A minibinder against a predicted alpha/beta hydrolase fold protein

The target was a Eubacteriales protein, or possibly one domain of it, classed among the predicted acetyltransferases and hydrolases with the alpha/beta hydrolase fold.

Target sequence: MEVLKETGASKVNVIAHSKGGLDTRYAISRLGMSQYVASLTTINTPHRGCEFADYLLDKIPEAAKQKIADGYNAALKKLGDLKPDFLAAVEDLTASACRNLNEEVVDQPNVYYQSVGSKLNVASGGRFPLNFSYELVKYFDGSNDGLVSESSFPWGEDYHFLTVDGKRGISHGDMIDLNRENIQGFDVREFYVELVHGLKEKGL

Starting binder, 70 residues: GSKTVEIVATKNEDGSYKDISLAITTDEATYLLIYREGRATILRLNPDETVERRVEDITAEEFFEIAESI

Structure prediction before any mutation:
């Protein structure tokens, strides 16, 4: 995520999306970064993993697994990933991997932690390939953003759950404005402006 | 045409099915069928179309009958 410095030594606020939230928690706790970080806001981060990830790796037959992976790898390649490997990334999102992470990584008392989550209302709101994963995650975990279950998002001192009325909802990709779509009732740019303002109001 | 079926299943200690996942590949589509706790979902995995069907209160035998109909 982007880091901005003023004159004088000050800590930074980090906003991290998805797996980036887990990576940042690890860096703050285990890599000595807590002295440089004032806050971490995670956006649709699977703090507790999801049963879908475990099931995809262990219980879904290879033909279906590969079809799903092909869709995600194609999407990641369009976003600039030169050698995408969705299935390898999913290994970090299993319930057991996240439980192990949570046992090893302890939130630091000098860092303010908060989290943000959202949900889709129907599969088609997610765009390919999230529309496929939405149904699978719904089957195993219920309410979800097209990839990550709602129950996995809450973390830290404050939790903000974003919804909109209507058919579409707010997907995993919408939280980084991936498809640059207008969503009635939700403006992702305005959301991030208000998020940063709220951090400022807390003195961060 | 021909179809290819892959199955991954786990069983309870009494021999009954706990989880069943089937991938059925036809000339037209790849289907993923999942059975767990008396419930099934059927997904058609093509980029052009997502079709989802849910069935409640069925046995593993009834689930396999649905799979055979594809």
């Amino acid at each position: 995520m982007e880091v901005l410095k003023e004159t004088g030594a000050s800590k930074v606020n980090v906003i991290a999306h998805s797996k980036g939230g887990l990576d940042t928690r690890y860096a703050i706790s285990r890599l000595g970064m807590s002295q440089y970080v004032a806050s971490l806001t995670t956006i649709n981060t699977p703090h507790r993993g999801c049963e879908f990830a475990d099931y995809l790796l262990d219980k879904i037959p290879e033909a279906a697994k590969q079809k799903i992976a092909d869709g995600y790898n194609a999407a990641l390649k369009k976003l600039g990933d030169l050698k995408p490997d969705f299935l390898a990334a999913v290994e970090d999102l299993t319930a057991s991997a996240c439980r192990n992470l949570n046992e090893e990584v302890v939130d630091q008392p000098n860092v303010y932690y908060q989290s943000v989550g959202s949900k889709l209302n129907v599969a088609s709101g997610g765009r390919f390939p999230l529309n496929f994963s939405y149904e699978l995650v719904k089957y195993f975990d219920g309410s979800n953003d097209g990839l990550v279950s709602e129950s996995s998002f809450p973390w830290g001192e404050d939790y903000h759950f974003l919804t909109v009325d209507g058919k579409r909802g707010i997907s995993h990709g919408d939280m980084i404005d991936l498809n640059r779509e207008n969503i009635q009732g939700f403006d992702v740019r305005e959301f991030y402006v208000e998020l940063v303002h709220g951090l400022k109001e807390k003195g961060l | 045409g021909s179809k290819t079926v892959e199955i991954v299943a786990t069983k309870n200690e009494d021999g009954s099915y706990k989880d069943i996942s089937l991938a059925i590949t036809t000339d037209e589509a790849t289907y993923l069928l999942i059975y767990r706790e008396g419930r099934a979902t059927i997904l058609r995995l093509n980029p052009d179309e997502t079709v989802e069907r849910r069935v409640e209160d069925i046995t593993a035998e009834e689930f396999f009958e649905i799979a055979e109909s594809i």

The site was mostly helical, and the binder laid five strands across it. Binder strands 1 and 2 met the target around its loop residue P61. Strands 3 and 4 set leucines and an isoleucine against target residues including Y55, F132, L136 and Y139, while strand 5 ran past the target's E135. All structures here were computer models of the complex, and every binding outcome was predicted from them, not measured. Each candidate was built from, and compared with, the best design so far, called the reference.

The first candidate changed A to I at position 23, in strand 2, and the predicted effect was negative. The alanine had rested against the target's P61. With isoleucine, the binder could not be placed reliably, perhaps because a branched side chain needed more room than the proline ring left. The starting design remained the reference.

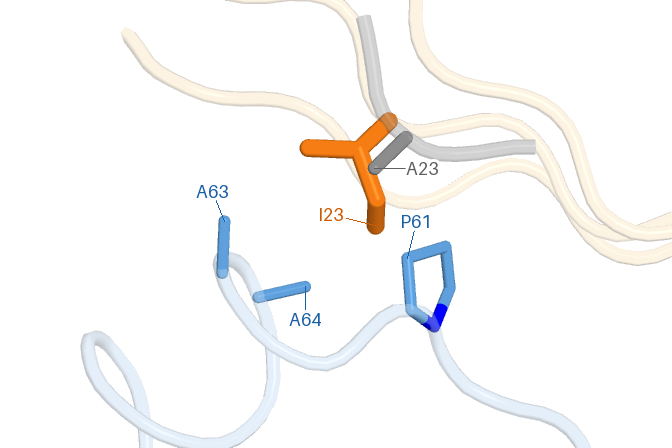
A to I at binder position 23, with the old side chain in gray, the new one in orange and target residues P61, A63 and A64 in blue. Here and below, any dashes link polar atoms that lie close in one sampled model; only those that persist from model to model count as bonds in the text.

T to F at position 30, in strand 3, was predicted to improve binding greatly. Threonine had only grazed the target's A63, A64 and K67, whereas phenylalanine packed against them. Alanine methyl groups and the hydrocarbon stem of a lysine offer a nonpolar surface, which the larger ring probably covered better. Contacts also shifted elsewhere: the binder's E49 and V51 engaged the target around F128 and N131, while the losses included a salt bridge from binder R54 to target E135. This candidate became the reference.

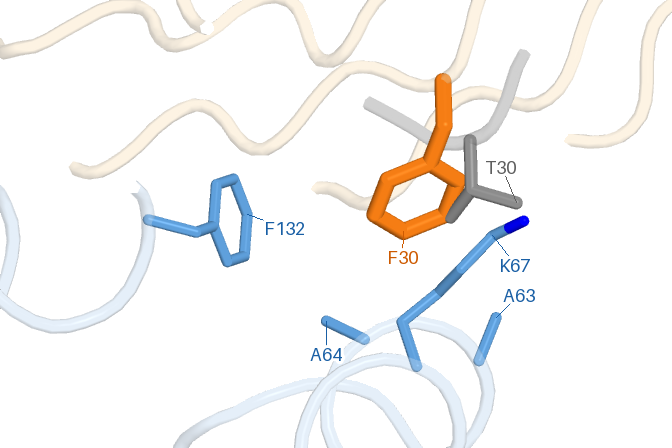
T to F at binder position 30, with target residues A63, A64, K67 and F132.

A candidate combining E to W at position 6, in strand 1, with D to M at position 19, in strand 2, had a strongly negative predicted effect. In the reference, binder E6 hydrogen-bonded to the target backbone at E62 and A63, and binder D19 formed a salt bridge with target K59. The candidate gave no dependable model of the complex. Removing both carboxylates plausibly cost these polar anchors, but neither mutation could be blamed alone, and both were dropped.

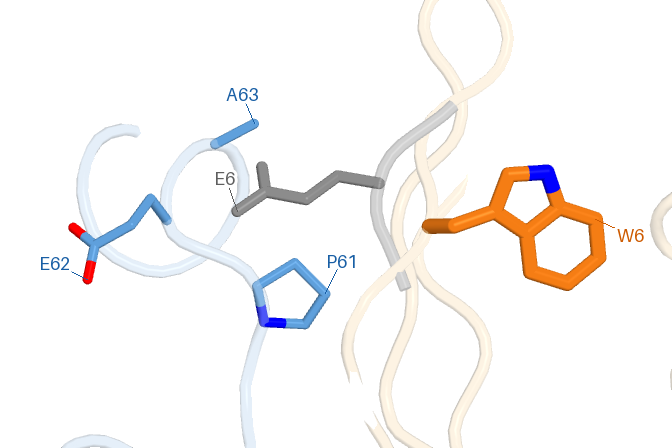
E to W at binder position 6, overlaid on the reference pose, with target residues P61, E62 and A63.

Changing E to G at position 49, in strand 5, was predicted to impair binding. The backbone hydrogen bond to the target's N131 survived, as it required no side chain, but the packing against target F128 disappeared. That loss, possibly together with glycine's flexibility, was the likely cost. E49 stayed.

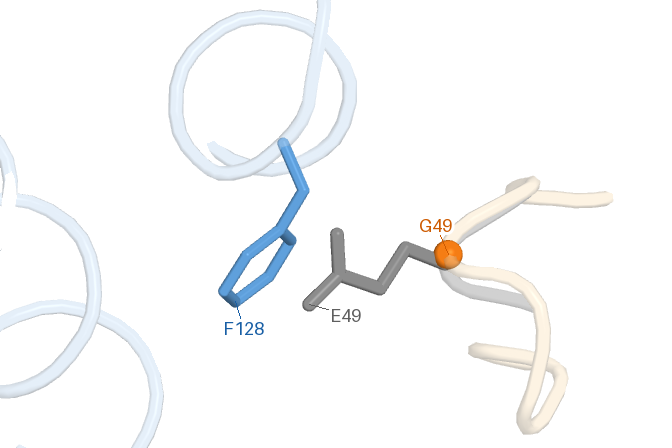
E to G at binder position 49, with target residue F128.

R to W at position 36, in strand 3, together with R to I at position 39, in strand 4, was predicted to impair binding severely. Both arginines had made backbone hydrogen bonds to the target's Y139, and R36 had also lain against that ring and target F140. No trustworthy pose emerged for the candidate. Bulky or branched side chains may have disturbed the fit of the backbone around Y139, though their separate effects were unknown. Neither was kept.

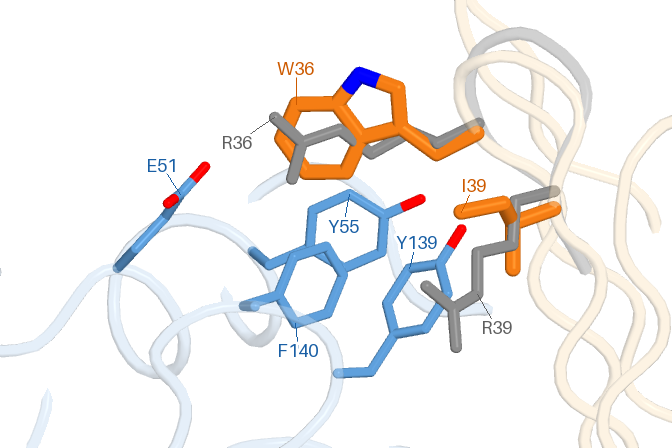
R to W at binder position 36 and R to I at position 39, overlaid on the reference pose, with target residues E51, Y55, Y139 and F140.

For L to F at position 43, in strand 4, the predicted effect was negative. Leucine had fitted among the target's F132, E135 and L136. Phenylalanine lost touch with F132, and the binder's R36 and R39 lost their backbone hydrogen bonds to target Y139. These more distant losses suggested that the ring nudged the sheet out of place. The reference kept its leucine.

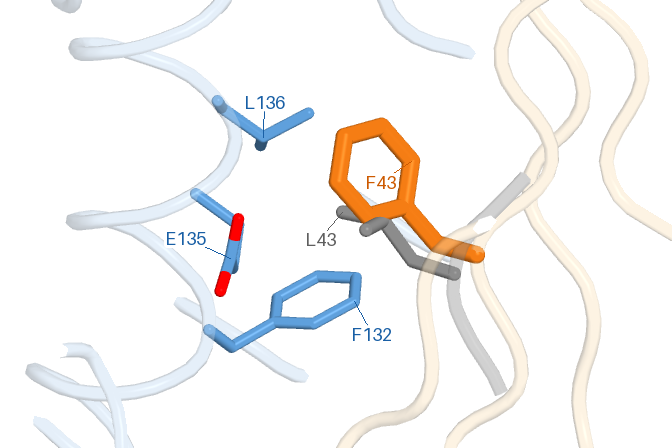
L to F at binder position 43, with target residues F132, E135 and L136.

Pairing S to A at position 21, in strand 2, with E to N at position 49 left predicted binding essentially unchanged. Alanine still touched the target's P61 but gave up serine's hydrogen bond to the backbone of target K59. Asparagine preserved both the packing on target F128 and the backbone bond to N131, and binder L32 gained contact with target I60. Small gains and losses may have cancelled, and the reference stood.

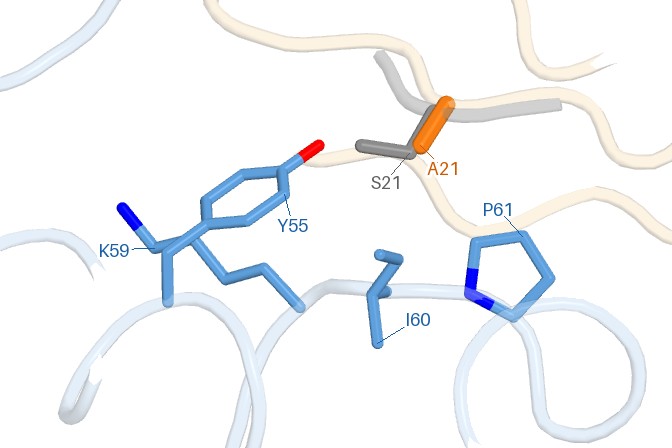
S to A at binder position 21, with target residues Y55, K59, I60 and P61.

With L to Y at position 45, in strand 4, the predicted effect was strongly negative. Leucine had sat against the target's F128 and F132. Tyrosine stayed on F132 and hydrogen-bonded to its backbone, but lost F128, while binder L32 lost its own contact with F132. Apparently neither the new bond nor a restored contact between binder T10 and target K59 repaid the disrupted nonpolar packing. The mutation was discarded.

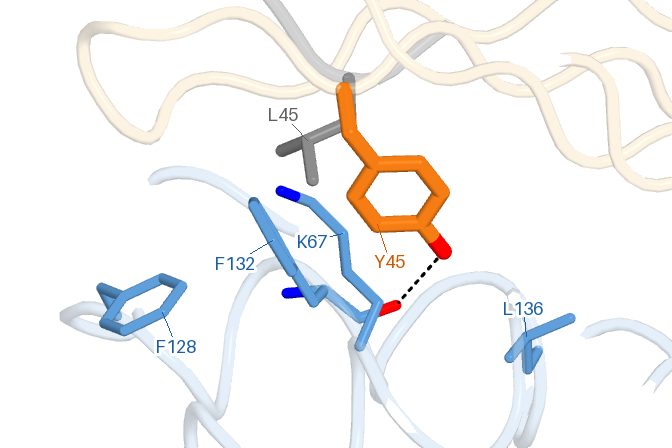
L to Y at binder position 45, with target residues K67, F128, F132 and L136.

T to L at position 41, also in strand 4, had a positive predicted effect. Threonine had touched the target's Y139, and leucine reached L136 as well. A longer, wholly nonpolar side chain probably suited this hydrophobic stretch of helix better. Binder D19 and L45 also gained packing on target K59 and K67, respectively. The candidate, carrying F30 and L41, became the reference.

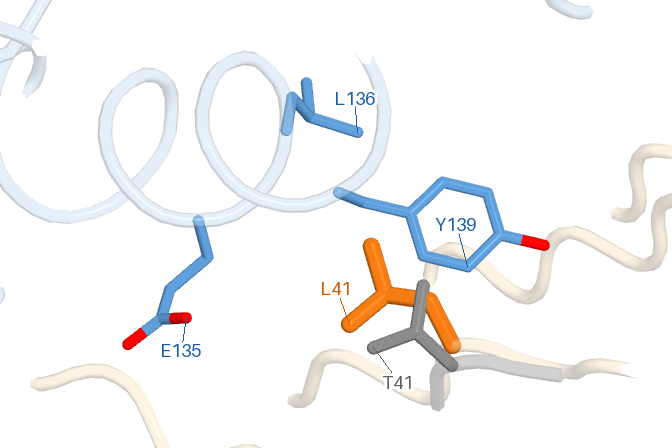
T to L at binder position 41, with target residues E135, L136 and Y139.

The next candidate joined E to V at position 6 with R to D at position 53, in strand 5, and was predicted to impair binding greatly. Valine retained contact with the target's P61 but lost the hydrogen bonds to the backbone of E62 and A63. Aspartate replaced a salt bridge to target E135 with a close approach of negative charges. The backbone bond from binder R36 to target Y139 also went. Either mutation could have contributed, and neither was carried forward.

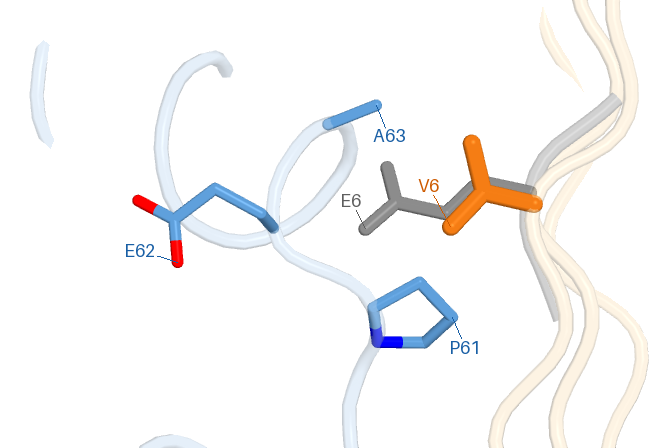
E to V at binder position 6, with target residues P61, E62 and A63.

R to A at position 53, made alone, was predicted to improve binding. Arginine had paired with the target's E135 but also lay near its positively charged K138. Alanine still packed on E135, with neither the attraction nor the repulsion. One reading was that the salt bridge had been worth less than the cost of holding a long, charged chain beside K138; alanine also avoided the like-charge pairing seen with aspartate. A53 joined F30 and L41 in the new reference.

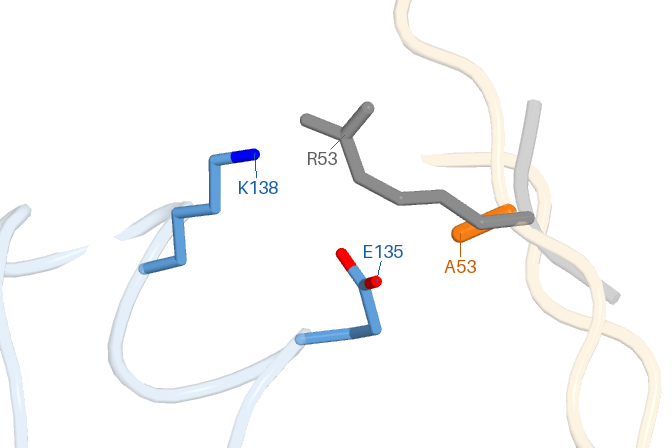
R to A at binder position 53, with target residues E135 and K138.

The predicted effect of T to S at position 50, in strand 5, was about neutral. Both residues merely brushed the target's N131, so the missing methyl group presumably had little role at the interface. The reference retained threonine.

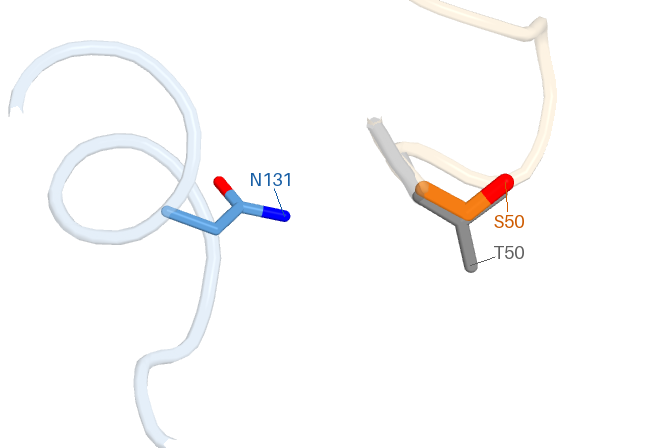
T to S at binder position 50, with target residue N131.

For L to D at position 22, in strand 2, combined with R to K at position 39, the predicted effect was positive. Position 22 had only marginal contact with the target's P61 before and after. Lysine, like arginine, lay against target Y139 and made a backbone hydrogen bond to it. The contacts did not explain the gain, and neither mutation was tested alone. Both passed into the new reference.

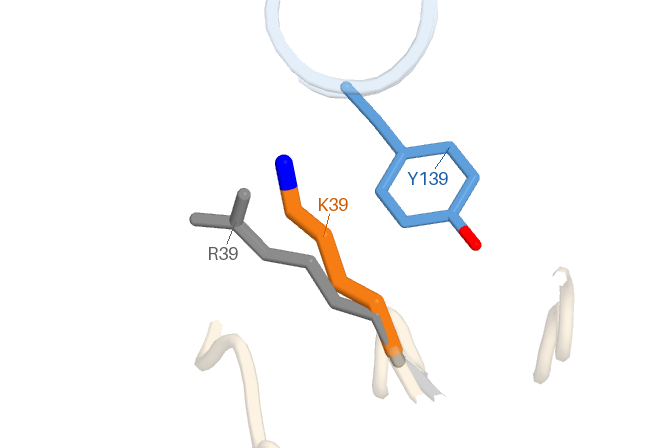
R to K at binder position 39, with target residue Y139.

I to F at position 34, in strand 3, was predicted to impair binding. Both side chains contacted the target's Y55, Y139 and F140, but their neighbours rearranged. Binder S21 moved its hydrogen bond from Y55 to the backbone of target K59, binder R36 bonded to Y55, and binder L32 lost target P61. The ring may have crowded a space that isoleucine already filled, and it was not kept.

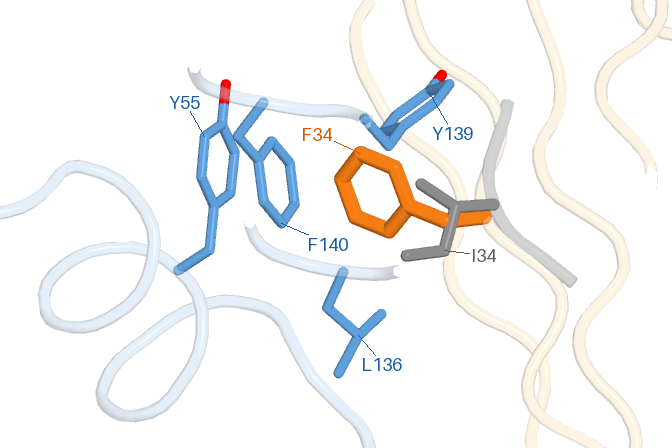
I to F at binder position 34, with target residues Y55, L136, Y139 and F140.

Changing V to L at position 51, in strand 5, had a negative predicted effect. Leucine maintained valine's contacts with the target's N131 and F132 and also reached E135. Bringing a nonpolar group against that carboxylate might have been costly, but the contacts gave no clear explanation. Valine stayed.

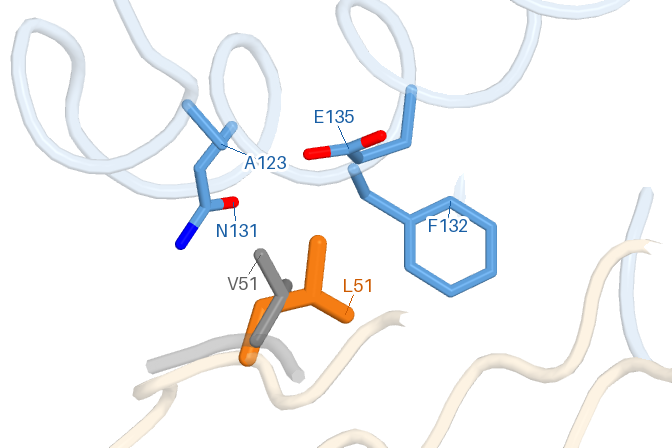
V to L at binder position 51, with target residues A123, N131, F132 and E135.

The best design overall carried L to D at position 22, T to F at position 30, R to K at position 39, T to L at position 41 and R to A at position 53. Its predicted binding was far better than that of the start, and its interface was modelled with confidence.

Its sequence: GSKTVEIVATKNEDGSYKDISDAITTDEAFYLLIYREGKALILRLNPDETVEARVEDITAEEFFEIAESI

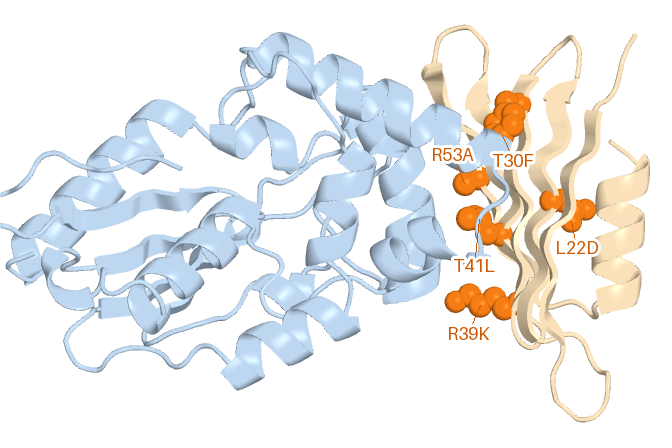
The whole final complex, with the target in pale blue, the binder in pale orange and the side chains that differ from the start as orange spheres.

Against this target, the predictions favored a sheet with a closely fitted nonpolar face. An aromatic ring at binder position 30 covered target A63, A64 and K67. Aliphatic side chains, namely binder L32, I34, L41, L43, L45 and V51, covered the surface formed by target Y55, F128, F132, L136, Y139 and F140.

Around that face, the models favored alanine at binder position 23 beside target P61, a small neutral residue at 53 near target E135 and K138, and a side chain at 49 able to reach target F128. They also supported acidic residues at binder positions 6 and 19, arginine at 36 and lysine or arginine at 39, although this evidence came from paired mutations. The changes to avoid, on these predictions, were added bulk at binder positions 23, 34, 43, 45 and 51, glycine at 49 and, less certainly, hydrophobic replacements for those charged residues or a negative charge at 53 facing the target's E135.